Target, the RNA polymerase sigma-70 factor from Xanthocytophaga (possibly a single domain of it): MKDEKNLIQRLKLSDRQVFHVIFDLYAKKIYYFSFDYLKSKEDAEEIVQEAFIRLWEKRETLKEEYSLSGFLFTITYRLIMDYFRKRKTISEAQKQLFHVLTDESYQTEEELLYQELEALYQQAIDQLPPRRKEIFILSRKEGLTYQEIAAQLQISPKTVEHQLSESLHFMREYFKHYTCSFVMLFLAWLCF

Starting design, a 63-residue minibinder: MSKELVERIIEKAKEAGVSPEKLLQKGEQGIIMFYEMFGELPSDQEIEQFVDAVLEMIEEASQ

Here is the predicted structure of the unmutated complex.
Amino acid sequence: MKDEKNLIQRLKLSDRQVFHVIFDLYAKKIYYFSFDYLKSKEDAEEIVQEAFIRLWEKRETLKEEYSLSGFLFTITYRLIMDYFRKRKTISEAQKQLFHVLTDESYQTEEELLYQELEALYQQAIDQLPPRRKEIFILSRKEGLTYQEIAAQLQISPKTVEHQLSESLHFMREYFKHYTCSFVMLFLAWLCF
Amino acid sequence: MSKELVERIIEKAKEAGVSPEKLLQKGEQGIIMFYEMFGELPSDQEIEQFVDAVLEMIEEASQ
Repeated sequence: MKDEKNLIQRLKLSDRQVFHVIFDLYAKKIYYFSFDYLKSKEDAEEIVQEAFIRLWEKRETLKEEYSLSGFLFTITYRLIMDYFRKRKTISEAQKQLFHVLTDESYQTEEELLYQELEALYQQAIDQLPPRRKEIFILSRKEGLTYQEIAAQLQISPKTVEHQLSESLHFMREYFKHYTCSFVMLFLAWLCF
Repeated sequence: MSKELVERIIEKAKEAGVSPEKLLQKGEQGIIMFYEMFGELPSDQEIEQFVDAVLEMIEEASQ
């Protein structure tokens, strides 16, 4: 937070050294994230290049109350959405579904999909190793903080963090073949 | 998302003529994707920044 404000201030002054620091901090994260969605090394590299070009071009208009992470995320998100819009594999039915999703008439279909995903989520939980499952349930169902879980189970908060991180990784692998937007909304709903 | 952020997102959706429920779903999608990219949860400010970007994209598509 405080360090990002200093980086933003220097970037607004066209400090190329700071730009390279920012690139080193974020480029790999943007690359791997983009690759997970695009499944193409070349296209993911293009996303990284475009994101940082836009950061440099817009550097003077950056608002200091915005984080660099937030700004790069929104740029990267927009570039990925543009990628899928431009691909010929997006059907007219998918375009129509997007417009209809802003309509209340789809709430019943979303409830049915949600129920199916909830069942799959429970199946995924049941596949977690017993200790990891216990920690996940304490965090998710009982709402305990890392420190509260650590105290209850007499382990370190770092161990709790590691176990919860492994659970999230497992959940992403378990669901990776479903459509991105709805499954990701479901995981945010369940994991945060 | 804090309760205050949820209320602000609902107000933004009503002002933009967009379903509040669908805009909240987009905000939650943003939380997941941000976590996937950075390995940390976004702040309320970062979520709201994303929601504003989504609203801008919707307005652009309507023109």

The site was largely helical and centered on target F33, F73 and Y77, with a loop at E65–S67 and the charged R78 nearby. The binder engaged it through helices 2 and 3. No experimental measurements were used; all structures and binding effects were computational predictions. Each variant was compared with the parent sequence, the best design up to that round.

## Round 1

The predicted effect of E28A+Y35R+E36Y+F38W on binding was strongly detrimental. No reliable pose emerged. In the parent sequence, helix 2 residue E36 hydrogen-bonded to target Y37, and F38 lay against target Y26 and S69, while E28 and Y35 had no steady contacts. Larger rings at 36 and 38 may have crowded the interface, but the substitutions could not be separated.

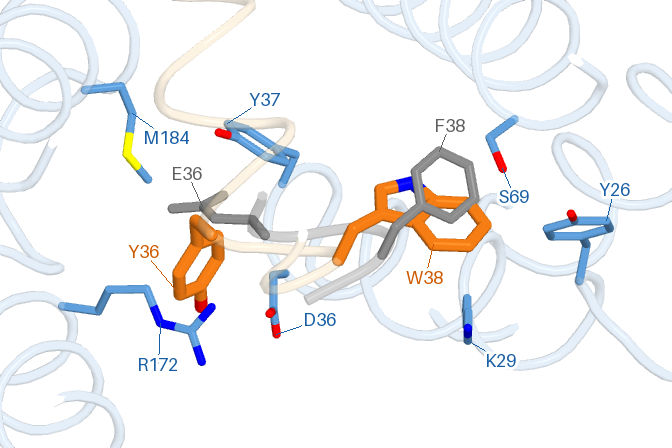
E36Y+F38W overlaid on the earlier pose near target Y26, Y37, S69 and R172, with old side chains gray, new ones orange and target residues blue. The close-ups each come from a single predicted structure, whose polar contacts are dashed; only those that persist from model to model count as bonds in the text.

## Round 2

The K22E+E28Y+F38K+Q45E variant lost much of its predicted affinity. It also lacked a dependable pose. Binder K22 and E28 had made no lasting contacts, whereas F38 had provided aromatic packing and helix 3 residue Q45 had hydrogen-bonded to the backbone of target E65. Placing charges at those two contact positions was a possible cause.

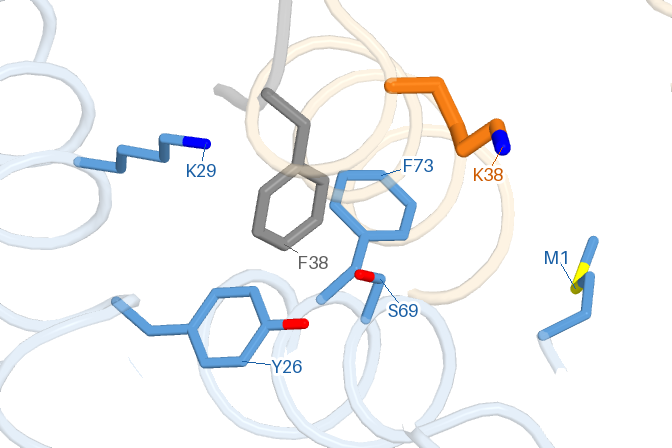
F38K overlaid on the earlier pose near target Y26, K29 and S69.

## Round 3

Computationally, the binder carrying Q25R bound far less favorably than the parent sequence. Q25, in helix 2, had no steady target contact, yet the arginine variant could not be docked with confidence. The contacts offered no explanation.

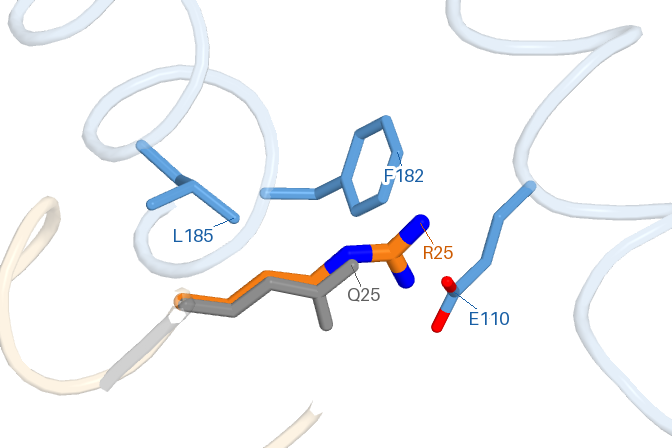
Q25R overlaid on the earlier pose near target E110, F182 and L185.

## Round 4

The predicted binding call for E21K was a gain. Neither side chain at this helix 2 position touched the target consistently. The pose shifted, separating binder M33 from target Y37 and binder Q49 from target Y66. The charge reversal may have acted indirectly, since no new contact accounted for the gain. E21K was carried forward.

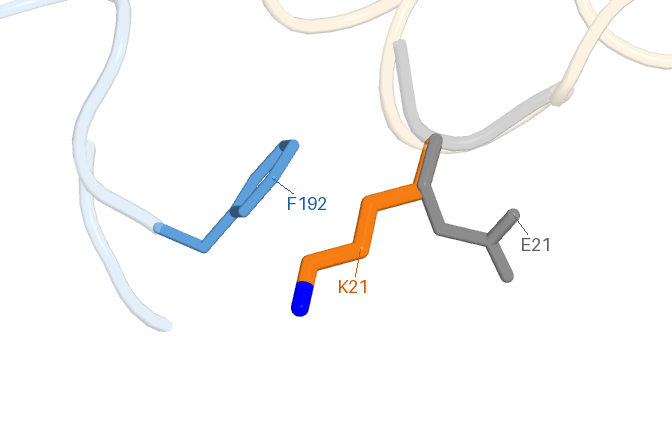
E21K near target F192, with the old binder overlaid on the new pose.

## Round 5

With F50W, modelled affinity held steady. In helix 3, tryptophan preserved the packing of F50 against target F73 and Y77 and also reached T74. Binder Q49 gained a hydrogen bond to the backbone of target S67, while binder M57 left target M81. A larger aromatic ring appeared to fit without net benefit, and F50 was retained.

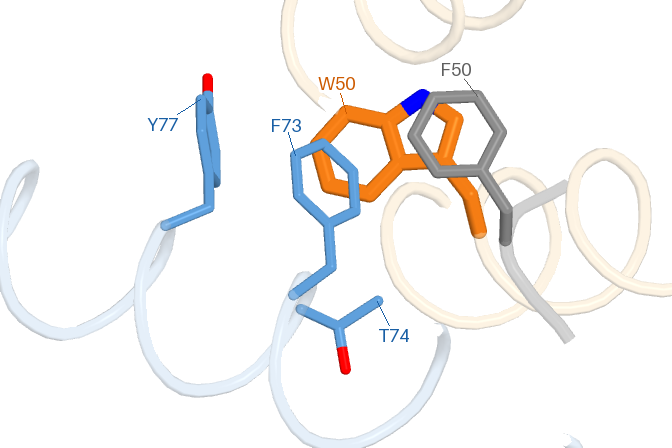
F50W beside target F73, T74 and Y77.

## Round 6

The computed effect of E40R was favorable. E40, in the loop between binder helices 2 and 3, had no steady contact, and arginine only grazed target E4, S67 and S69. In the shifted pose, binder L41 met target Y146 and binder F50 reached target T74. A positive charge near the acidic E4 may have helped, as may the added packing. E40R joined the parent sequence.

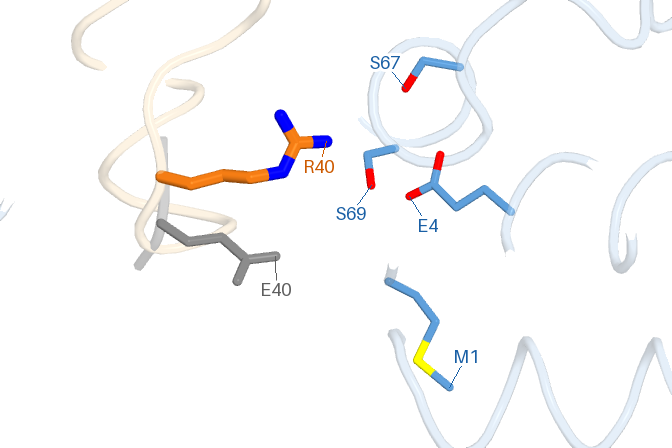
E40R near target E4, S67 and S69.

## Round 7

The F50L variant suffered a large loss of predicted affinity. Leucine still touched target F73 and Y77 but no longer T74. The pose moved, taking binder L41 off target Y146, and new contacts from binder A53 and V54 did not compensate. Given the tolerance of tryptophan, this suggested that the two target rings favored a broad aromatic partner over a smaller aliphatic one.

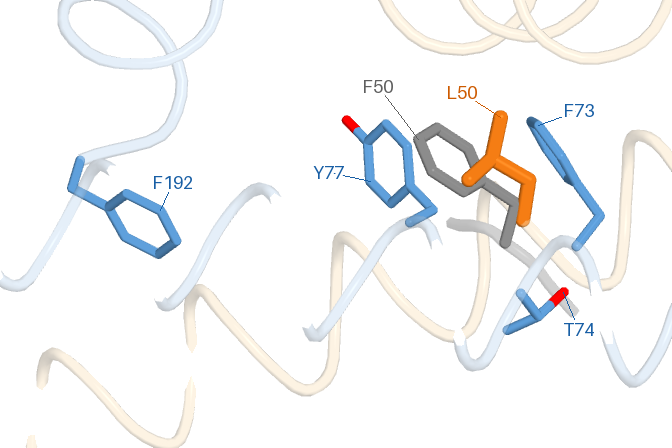
F50L among target F73, T74 and Y77.

## Round 8

Computationally, the binder carrying M57Q bound less favorably than the parent sequence. M57, in helix 3, had packed against target Y77, R78 and M81, whereas glutamine kept only M81. Binder E28 and L41 also parted from target R140 and Y146, respectively. The polar amide was probably a poorer match than methionine for this largely nonpolar surface.

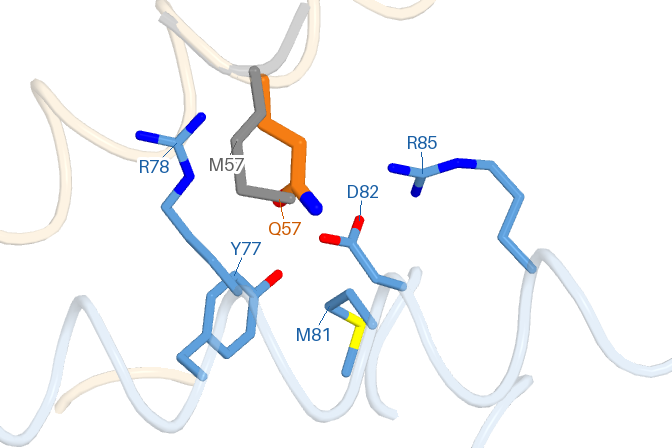
M57Q near target Y77, R78 and M81, with the old binder overlaid on the new pose.

## Round 9

The modelled binding call for Q29H was no change. Helix 2 residue Q29 had rested on target W189, while histidine only brushed target V100 and L185. The same E28 and L41 contacts disappeared as in round 8, but binder K26 and M33 engaged target L101, and binder I32 met target M184. These exchanges apparently balanced, and Q29 stayed.

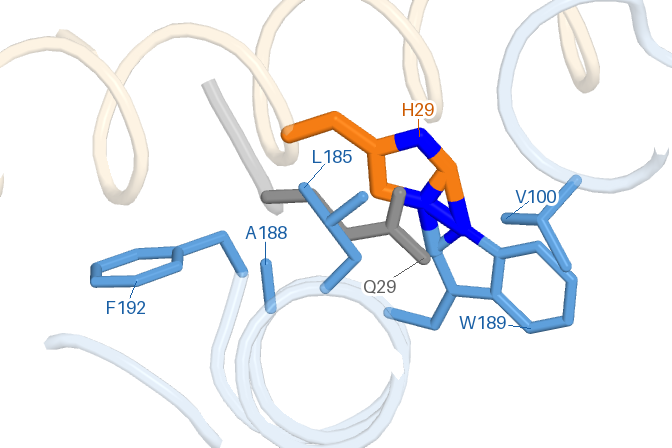
Q29H near target V100, L185 and W189.

## Round 10

With Y35V+L41Y+M57D+E60W, predicted affinity fell. Valine at binder position 35 kept target L168 and made a backbone hydrogen bond to target R172, but lost the tyrosine's hydrogen bond to target S165. Y41 only skimmed target Y146, where L41 had packed against both Y146 and L168. Binder D57 replaced methionine's packing with a salt bridge to target R78, while W60 gave up the bridge made by E60. Reduced packing was a plausible cause, though no substitution was isolated.

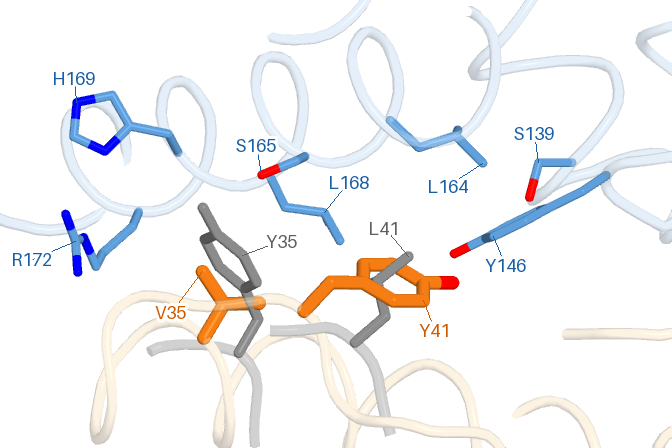
L41Y+Y35V near target Y146, S165, L168 and R172.

## Round 11

The predicted effect of I31V+M33L+Q49M+A53L was favorable. In helix 2, V31 packed against target F192, where I31 had only grazed target R140. Binder L33 kept methionine's contacts with target F33, F73 and Y77 and exchanged target L190 for L101. In helix 3, M49 added target F71 to G70, and L53 extended from target T74 to Y77 and R78.

The shifted pose also let binder K26 and Q29 hydrogen-bond to the target backbone at V100–T102. Fuller hydrophobic coverage may have driven the gain, but credit belonged to the group, and all four substitutions were carried forward.

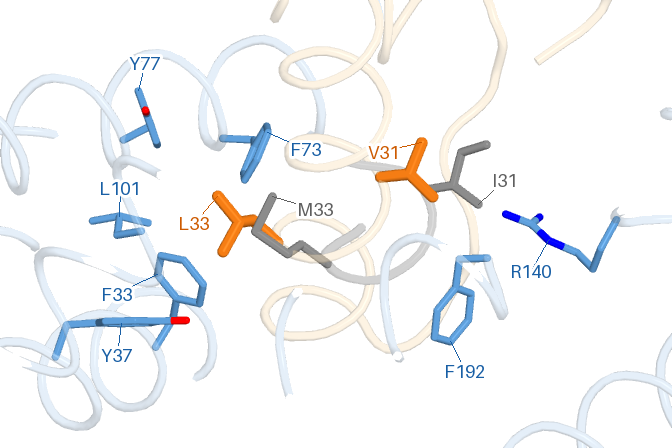
M33L+I31V near target F33, F73, Y77, L101 and F192.

## Round 12

The Q45M variant kept its predicted affinity. Binder Q45 had hydrogen-bonded to the backbone of target E65 and S67, and methionine instead packed against target E65 and Y66. Binder R40 gained a hydrogen bond to target S69 as binder Q29 lost one to target L101. This target loop seemed to accept either polar or nonpolar contact, and Q45 was kept.

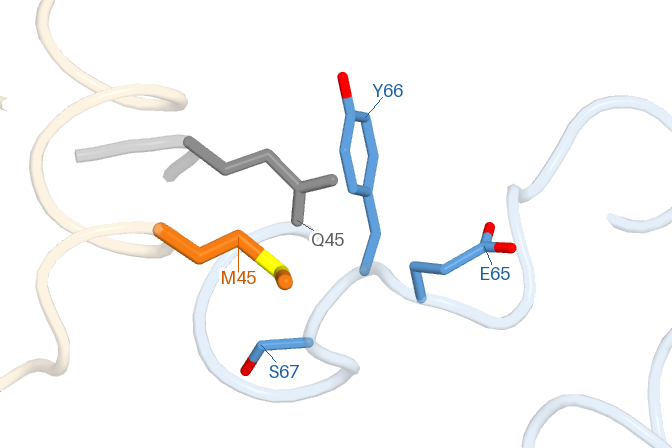
Q45M beside target E65, Y66 and S67.

## Round 13

Computationally, the binder carrying L33E bound much less favorably than the parent sequence. Glutamate stayed against target F33 and F73 and hydrogen-bonded to target Y37, but lost target Y77 and L101. The bonds from binder K26 and Q29 to the target backbone also vanished. Burying a carboxylate among aromatic rings probably cost more than the new hydrogen bond returned.

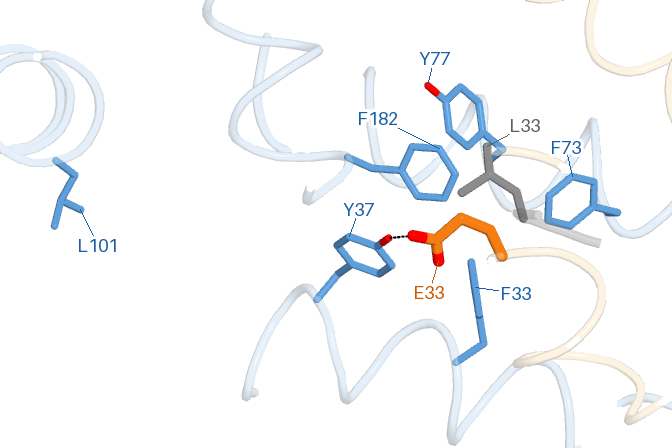
L33E among target F33, Y37, F73 and Y77.

## Round 14

The computed binding call for L41I was no change. Binder loop residue L41 had packed against target F192, whereas isoleucine had no stable partner. Binder R40 gained a hydrogen bond to target S69, and binder K26 lost its bond to target T102. The F192 contact at position 41 thus appeared dispensable, although L41 remained in the parent sequence.

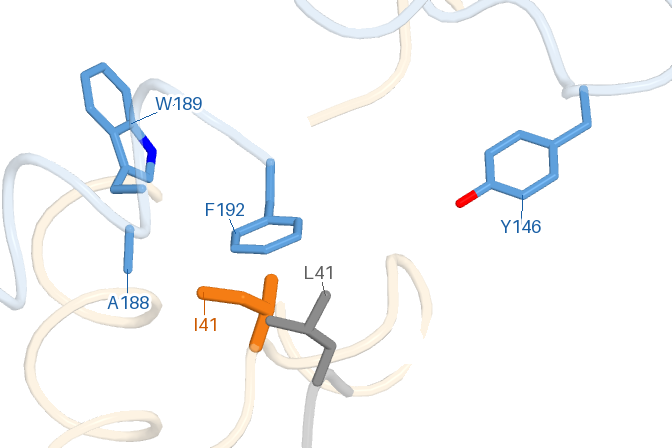
L41I near target Y146, W189 and F192.

## Round 15

With F34Y+Y35F+F50L+E60Y, modelled affinity fell sharply. Binder Y34 preserved the contacts with target S69 and F73, while position 35 moved from target L168 to Y121. Binder L50 kept target F73 but lost Y77, and Y60 traded the salt bridge with target R78 for packing and a hydrogen bond with target R85. Binder Q29 also lost its bonds to the target backbone. F50L probably contributed, having been strongly unfavorable alone in round 7.

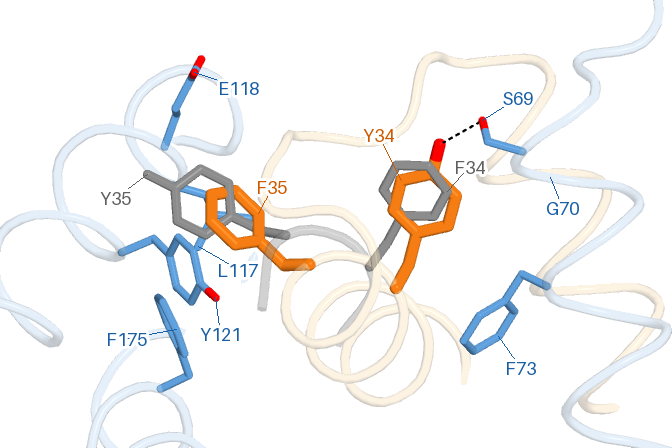
Y35F+F34Y near target S69, F73 and Y121, with the old binder overlaid on the new pose.

## Round 16

The predicted effect of I32K+E36N+Q45L+M57N was strongly detrimental. No trustworthy pose was obtained. Binder I32 had packed against target L185, A188 and W189, and binder M57 against target Y77 and M81, so both nonpolar patches received polar replacements. The hydrogen-bonding side chains of binder E36 and Q45 were changed as well, leaving individual contributions unresolved.

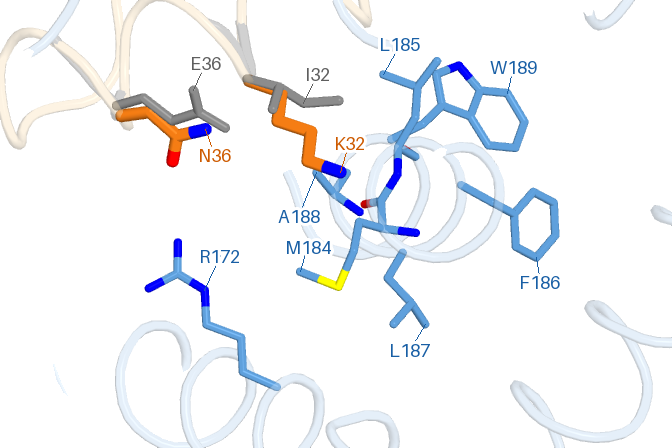
E36N+I32K overlaid on the earlier pose near target R172, L185, A188 and W189.

## Final design and target preferences

The best design came from round 11 and carried E21K+I31V+M33L+E40R+Q49M+A53L. It was predicted to bind far better than the starting design, with a confidently modelled interface.

Final sequence: MSKELVERIIEKAKEAGVSPKKLLQKGEQGVILFYEMFGRLPSDQEIEMFVDLVLEMIEEASQ

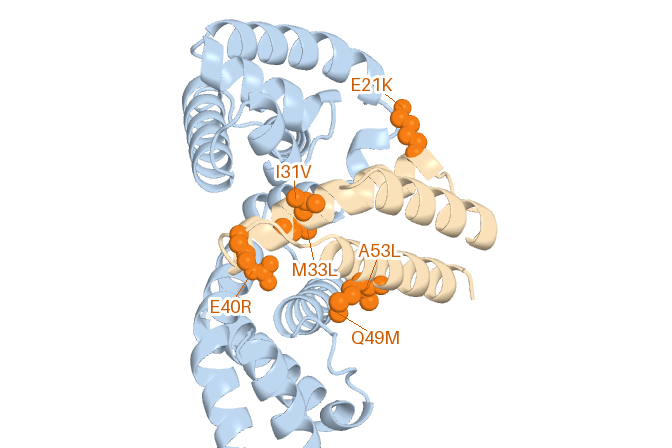
The final complex, with the target pale blue, the binder pale orange and side chains that differ from the start as orange spheres.

The predictions favored a hydrophobic core over target F33, F73 and Y77, supplied by binder L33, F34, M37 and F50. The clearest preferences were for a nonpolar residue at binder position 33, an aromatic ring at 50 and methionine over glutamine at 57. Binder M49 and L53 extended this surface in helix 3, and V31 and I32 covered the target's C-terminal residues, though none was tested alone.

Polar contacts bordered the core, pairing binder E36 with target Y37, binder E46 with target S67, binder E56 and E60 with target R78, and binder K26 and Q29 with the target backbone at V100–T102. Binder positions 29, 41 and 45 each tolerated the single substitution tried there. Basic residues were favored over glutamate at binder positions 21 and 40, but positive charge was not a general benefit, as Q25R showed. Beyond that substitution, the predictions argued against burying charge at binder position 33, replacing the ring at 50 with leucine, or making 57 polar.